The target was the ZU5 domain of human SH3 domain-binding protein 4.

Target sequence: TNIVCKLDSSGGAVQLPDTSISIHVPEGHVAPGETQQISMKALLDPPLELNSDRSCSISPVLEVKLSNLEVKTSIILEMKVSAEIKNDLFSKSTVGLQCLRSDSKEGPYVSVPLNCSCGDTVQAQLHNLEPCMYVAVV

Starting nanobody, numbered sequentially along the chain: EVQLVESGGGLVQPGGSLTLSCAASGFTDSITIEAWYRQAPGKKRELVAFISRGGNPLYMDSVKGRFTISRDNAKNSVYLQMNSLRAEDTAVYYCAATTSINPRYSWGQGTLVTVSS

Here is the predicted structure of the unmutated complex.
């Protein structure tokens, strides 16, 4: 699935259809009179490195592209884990939610700081967006 | 058709507290009130606090530890508890919401907070 959405300086939120993945864009992230085009695409085949003895991907790999890279505010990425996956995650004492970022689908994937991973939600505040990939793992 | 009404603003001394409320009315679709913004005189409107649909808050650095955003789903309302207020918190405070069909923010009329001795 994918979505392309145009926003202006007033901000808004863009949700990938049939998922719980959204990007929230503050007012003022671009200068008045400028526009932003946000593209999100779910990639079906996560790389093998994300599913190992130490990690398992729990979201699609999300490709994010912005047409205007002169972003003046942080942007908020949020992904919600399904109820079934959430129950499995919370039954394991060593499992924690993480959000990973890469410049390409093939990696390398590195952790990004989370604002919150409370309950069933992974929330990350993004500051320096080039086109990139995000994925939630355990 | 979506109307957002902020309330709870007023004049308060430095170190004081206020609770702002935002309620939505006149809606027929799913609405999410998710943020408080403020606009100080002569400045651009800026994000103060955000709360996700799952209830996870995010704050601008200058208000962390002093402000708390919360949501009451039963009342379809969002609140901003402001403690340890400072003169630089003086601004008109606005809430922002989206709907399932409109990605652009809808805004309320604002409520004025004045912090002055």
């Amino acid at each position: 699935t994918n979505i392309v959405c145009k926003l202006d300086s007033s901000g808004g939120a863009v949700q990938l259809p049939d998922t719980s993945i959204s990007i929230h864009v503050p007012e003022g992230h671009v200068a008045p009179g400028e526009t932003q085009q946000i593209s999100m695409k779910a990639l079906l085949d996560p790389p093998l490195e994300l599913n190992s003895d130490r990690s398992c991907s729990i979201s699609p790999v999300l490709e994010v592209k912005l047409s205007n890279l002169e972003v003046k505010t942080s942007i908020i990425l949020e992904m919600k884990v399904s109820a079934e996956i959430k129950n499995d995650l919370f039954s394991k004492s060593t499992v924690g939610l993480q959000c990973l970022r890469s410049d390409s689908k093939e990696g390398p994937y590195v952790s990004v700081p989370l604002n919150c991973s409370c309950g069933d939600t992974v929330q990350a505040q993004l500051h320096n967006l080039e086109p990139c990939m995000y994925v939630a793992v355990v | 058709e979506v109307q957002l009404v902020e309330s709870g603003g007023g004049l308060v001394q430095p170190g004081g507290s206020l609770t702002l409320s935002c309620a939505a009315s006149g809606f027929t679709d799913s609405i999410t009130i998710e943020a408080w913004y403020r606009q100080a005189p002569g400045k651009k409107r800026e994000l103060v606090a955000f709360i996700s649909r799952g209830g996870n808050p995010l704050y601008m650095d200058s208000v962390k530890g002093r402000f708390t955003i919360s949501r009451d789903n039963a009342k379809n309302s969002v609140y901003l508890q402001m403690n340890s207020l400072r003169a630089e918190d003086t601004a008109v405070y606005y809430c922002a919401a989206t709907t399932s069909i409109n990605p652009r923010y809808s805004w309320g009329q604002g409520t004025l907070v004045t912090v002055s001795s």

All structures and outcomes here are computed predictions, with no experiment behind them.

## Leu58 to histidine

Histidine in place of Leu58, in the nanobody's CDR2, left predicted binding about the same, so the starting design remained the template. The leucine had rested against the target's Ile76, Asn115 and Gln125. The mutant could not be placed reliably, leaving the histidine's contacts unknown.

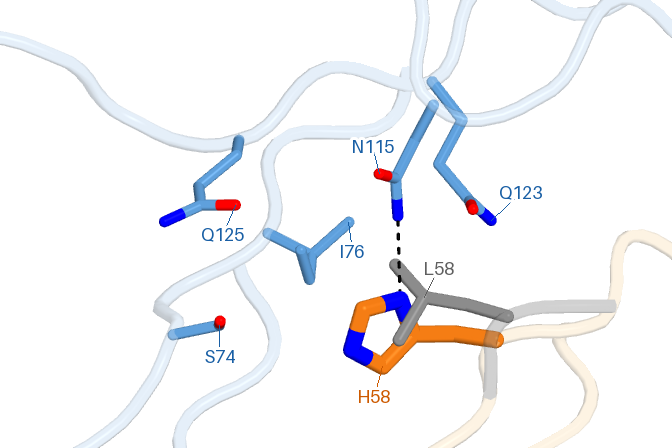
Histidine (orange) in place of Leu58 (gray), with target residues including Ile76, Asn115 and Gln125 in blue. Dashes in these pictures mark polar contacts in a single prediction; a bond that most other predictions lack is treated as absent in the text.

## Pro57 to tyrosine

Tyrosine in place of Pro57 in CDR2 was disfavored by the calculation and dropped. The proline had only grazed the target's Asn115 and Gln123. It may have mattered for loop shape, but the mutant's pose was too uncertain to tell.

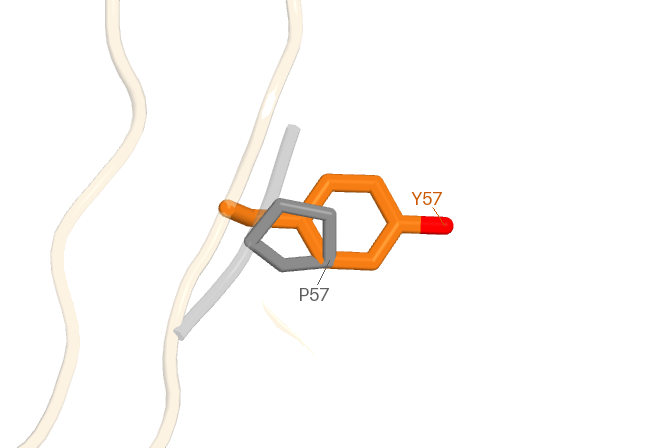
Tyrosine in place of Pro57, with the template superposed on the mutant.

## Thr98 to isoleucine

With isoleucine in place of Thr98 in CDR3, the modelled interaction got weaker, and the template was kept. The threonine had made marginal contact with the target's Gly12 and Ala13. Added bulk or the lost hydroxyl could have been responsible, though no dependable pose emerged.

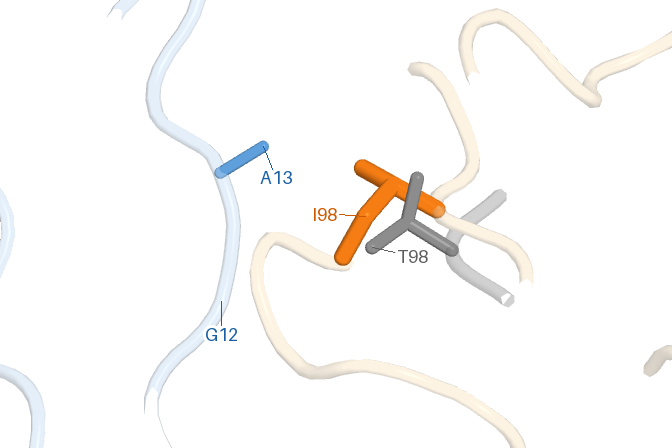
Isoleucine in place of Thr98, beside the target's Gly12 and Ala13.

## Pro57 and Thr98 together

Combining tyrosine in place of Pro57 with methionine in place of Thr98 was computed to be unfavorable, and neither was retained. Both original nanobody residues had touched the target only lightly. The mutant's placement was uncertain, and since the tyrosine had been disfavored alone, the methionine could not be judged.

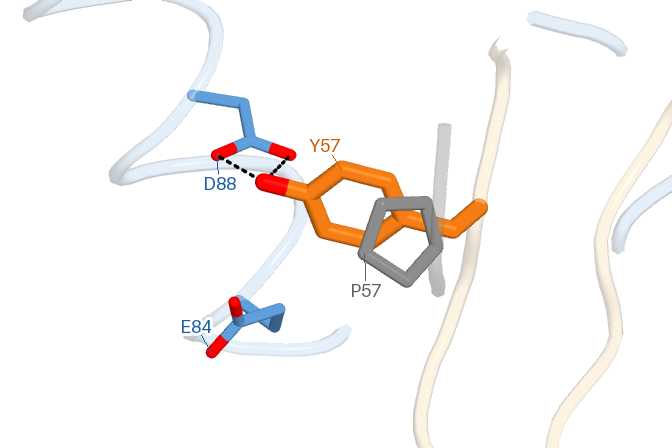
Tyrosine in place of Pro57, with the template superposed and the target's Glu84 and Asp88 shown.

## Arg53 to serine

Serine in place of Arg53 in CDR2 made predicted binding stronger, and this mutant became the template. The arginine had skimmed the target's Gln15 and Glu78, and the serine just reached Glu78. The nanobody's neighboring Ser52 now packed against that glutamate, suggesting that removing a long, little-used side chain let the loop settle closer.

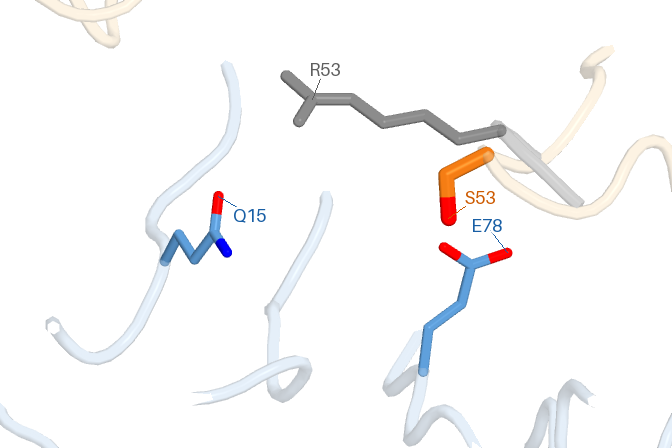
Serine in place of Arg53, near the target's Gln15 and Glu78.

## Phe50 to methionine

The calculation strongly disfavored methionine in place of Phe50 in CDR2, so phenylalanine stayed. Its ring had covered the target's His24, Ile76 and Gln123. The mutant had no reliable pose, but a flexible chain was probably a poor substitute for that broad, flat surface.

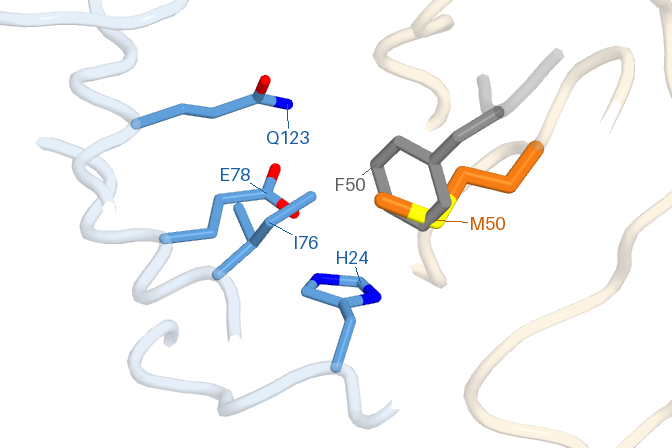
Methionine in place of Phe50, with the target's His24, Ile76, Glu78 and Gln123.

## Tyr105 to glutamine

Glutamine in place of Tyr105 in CDR3 gave far weaker predicted binding and was discarded. The tyrosine had lain over the target's Gly11 and Gly12, with a main-chain hydrogen bond to Gly11. Glutamine could in principle make that bond too, which pointed to the missing ring, although the mutant's geometry was unresolved.

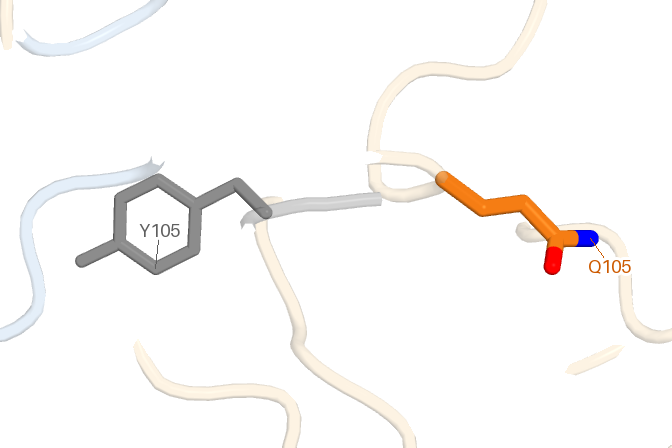
Glutamine in place of Tyr105, with the template overlaid on the mutant.

## Phe50 and Leu58 together

Arginine in place of Phe50, along with histidine in place of Leu58, made the modelled interaction much weaker, and the template stood. Both original CDR2 side chains had contacted the target's hydrophobic Ile76, and their polar replacements yielded no trustworthy pose. Histidine alone had been neutral on the earlier template, making the arginine the likelier cause.

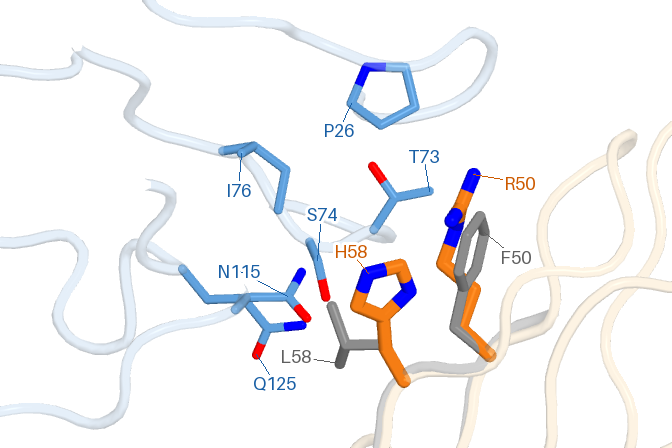
Arginine in place of Phe50 and histidine in place of Leu58, with the template superposed and target residues including Pro26, Ile76 and Asn115.

## Asn56 to glutamine

Predicted binding was essentially unchanged by glutamine in place of Asn56 in CDR2, which was not adopted. The asparagine had leaned on the target's Cys116. Glutamine also reached the target's Cys118 and Thr121, hydrogen bonding to the Cys118 backbone and, through its own backbone, to Gln123.

Changes elsewhere may have cancelled these gains. The nanobody's Leu58 left the target's Gln125, its Arg104 lost a salt bridge to the target's Asp8, and its Lys44 approached the target's like-charged Lys72.

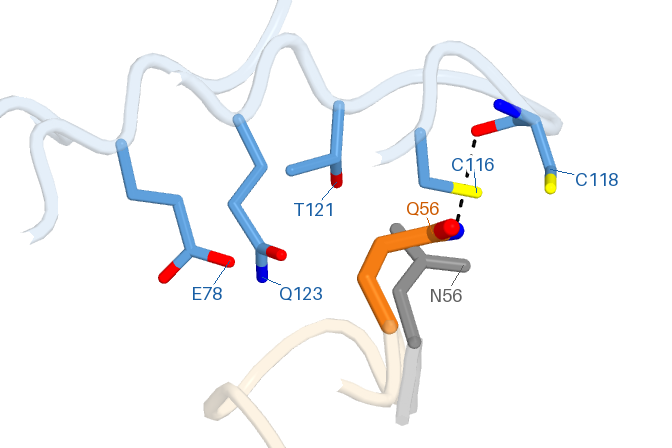
Glutamine in place of Asn56, with target residues including Cys116, Cys118, Thr121 and Gln123.

## Leu58 to phenylalanine

Phenylalanine in place of Leu58 was strongly favored by the calculation and entered the template. The ring kept the leucine's contacts with the target's Ile76, Asn115 and Gln125 and added Gln123, probably filling this patch more completely.

The wider interface shifted too. The nanobody's Ile33 and Thr98 gained packing against the target's Ala13, and its Leu47 against the target's His24. Meanwhile its Glu34 lost a hydrogen bond to that histidine, and its Arg45 and Ser52 lost packing against the target's Glu27 and Glu78, respectively.

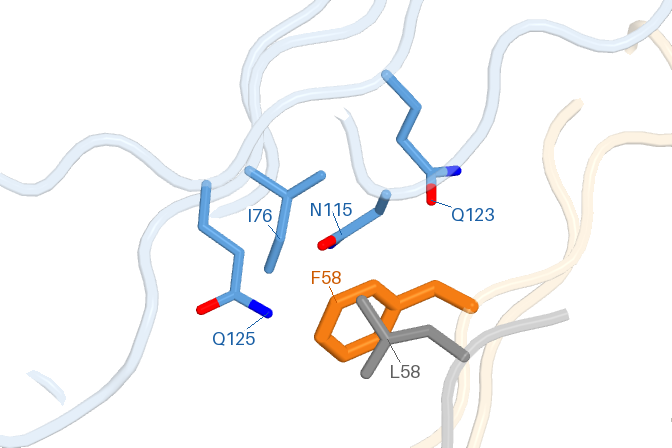
Phenylalanine in place of Leu58, with the target's Ile76, Asn115, Gln123 and Gln125.

## Ser100 to threonine

Threonine in place of Ser100 in CDR3 was computed to be unfavorable and was left behind. Either residue merely brushed the target's Gln15, so local contacts offered no explanation. Farther away, the nanobody's Phe58 lost contact with the target's Gln125, while its Arg45 regained packing against the target's Glu27.

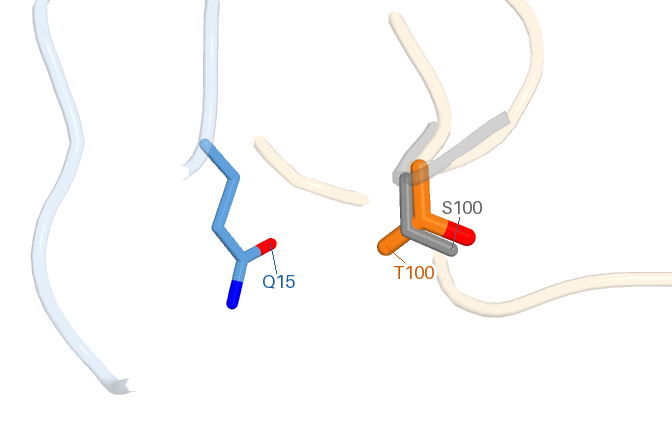
Threonine in place of Ser100, near the target's Gln15.

## Phe58 and Thr98 together

With methionine in place of Phe58 and valine in place of Thr98, predicted binding was far weaker, and both were rejected. The nanobody gave up its ring on the target's Ile76 patch and a threonine that by now sat against the target's Gly12 and Ala13. No credible pose resulted, and the two effects could not be separated.

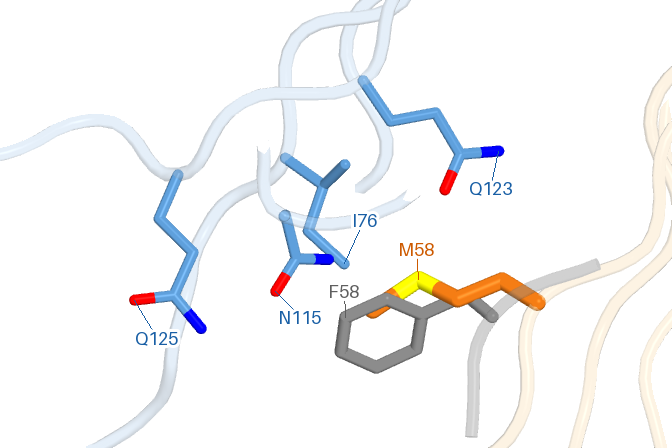
Methionine in place of Phe58, with the target's Ile76, Asn115, Gln123 and Gln125.

## Thr32 and Gly54 together

The modelled interaction got stronger with isoleucine in place of Thr32 in CDR1 and glutamine in place of Gly54 in CDR2, and both joined the template. The threonine had only skirted the target's Ala13, Gln15 and Ser22, whereas isoleucine packed against Gln15. The glycine had scarcely reached the target's Lys80, to which glutamine now hydrogen bonded. Longer side chains plausibly closed gaps at both sites, but neither mutation was tested alone.

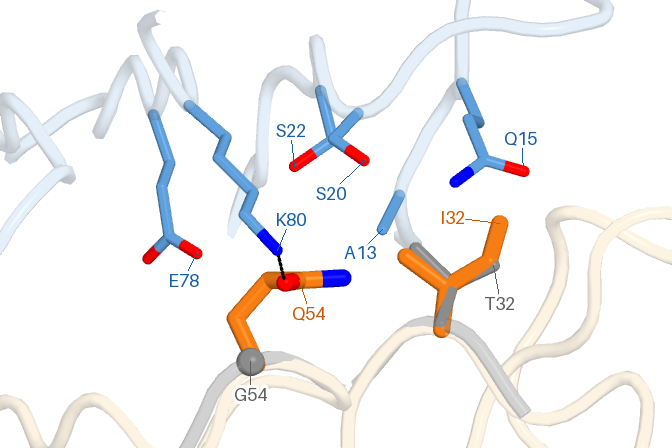
Isoleucine in place of Thr32 and glutamine in place of Gly54, with target residues including Ala13, Gln15, Ser22 and Lys80.

## Phe58 to leucine

Putting leucine back in place of Phe58 was computed to be highly unfavorable, so the ring stayed. Leucine still met the target's Ile76 and Asn115 but traded Gln125 for Gln123. Despite some gains elsewhere, the nanobody's Ile32, Ile33 and Leu47 lost packing against the target's Gln15, Ala13 and Pro26, respectively. The ring thus seemed to influence how the whole nanobody sat.

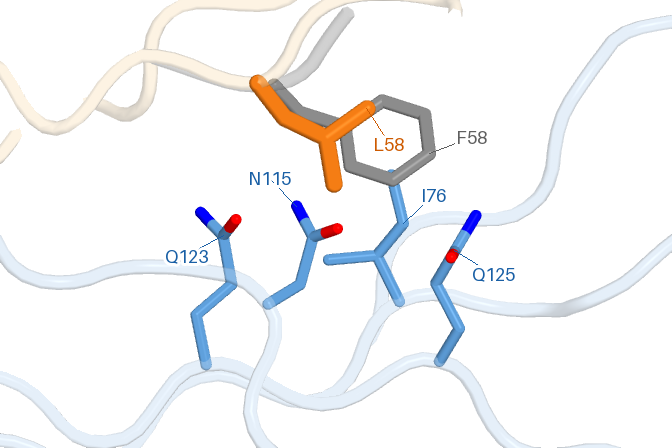
Leucine in place of Phe58, with the target's Ile76, Asn115, Gln123 and Gln125.

## Phe58 to isoleucine

Isoleucine in place of Phe58 greatly weakened the modelled interaction and was not kept. It contacted the target's Ile76 and Gln123 but missed Asn115 and Gln125. Among other shifts, the nanobody's Ile32 and Leu47 again lost packing, and its Gln54 switched from the target's Lys80 to Gln15. Hydrophobicity alone was apparently not enough here.

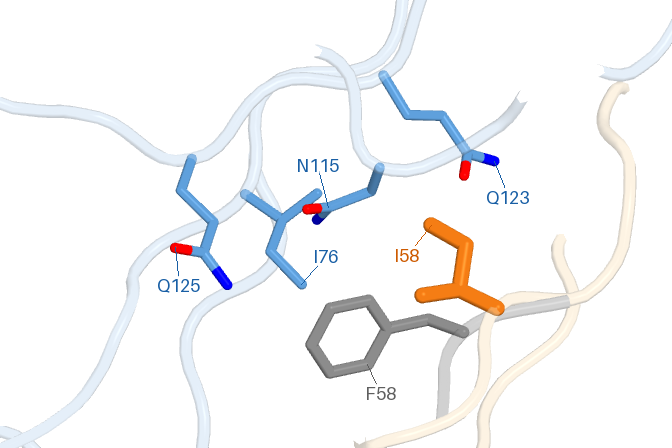
Isoleucine in place of Phe58, with the target's Ile76, Asn115, Gln123 and Gln125.

## Arg104 to proline

Proline in place of Arg104 in CDR3 was heavily disfavored by the calculation, leaving the template unchanged. The arginine had hydrogen bonded to the backbone of the target's Lys6. Proline cannot donate that bond and may also have distorted the loop, though the mutant could not be positioned with confidence.

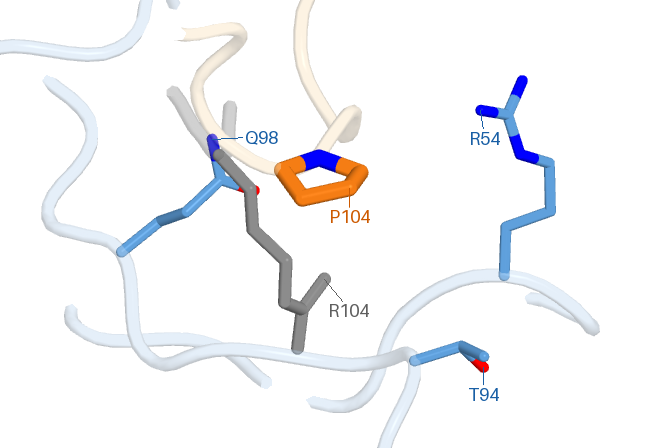
Proline in place of Arg104, with the template superposed and the target's Arg54, Thr94 and Gln98 shown.

## The final design and what the target favors

The best design carried isoleucine in place of Thr32, serine in place of Arg53, glutamine in place of Gly54 and phenylalanine in place of Leu58. Its predicted binding was far stronger than the starting nanobody's, with moderate confidence in the interface.

Final sequence: EVQLVESGGGLVQPGGSLTLSCAASGFTDSIIIEAWYRQAPGKKRELVAFISSQGNPFYMDSVKGRFTISRDNAKNSVYLQMNSLRAEDTAVYYCAATTSINPRYSWGQGTLVTVSS

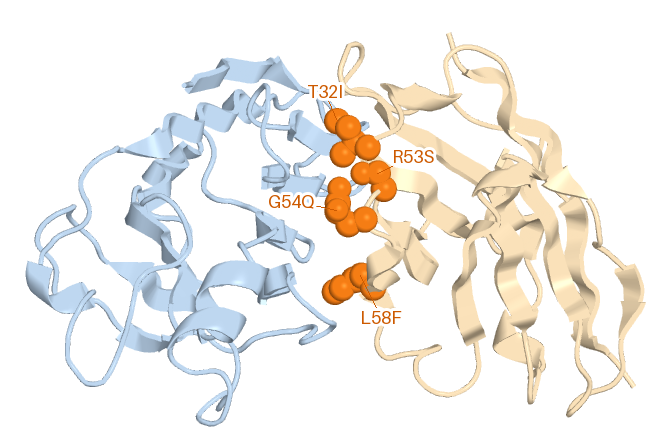
The final complex, with the target pale blue, the nanobody pale orange and the mutated side chains as orange spheres.

The predictions favored broad, nonpolar rings at nanobody positions 50 and 58, covering the target's surface around Ile76. In CDR3 they favored keeping Tyr105 over the target's Gly11, Gly12 and His24, Arg104 bonded to the target's Lys6 backbone, and the small, polar Thr98 and Ser100. A larger hydrophobic residue at position 32 and a long amide at 54 were favored as a pair, and serine was preferred to arginine at 53.

Other modelled contacts were never probed by mutation. The nanobody's Pro103 lay against the target's Cys5 and Leu7, its Ser52 bonded to the target's Glu78, and its framework Tyr37, Arg45 and Trp107 surrounded the target's Glu27.

The calculations argued against exchanging the rings at positions 50, 58 and 105 for aliphatic or flexible polar side chains, adding bulk at 57, 98 or 100, and putting proline at 104.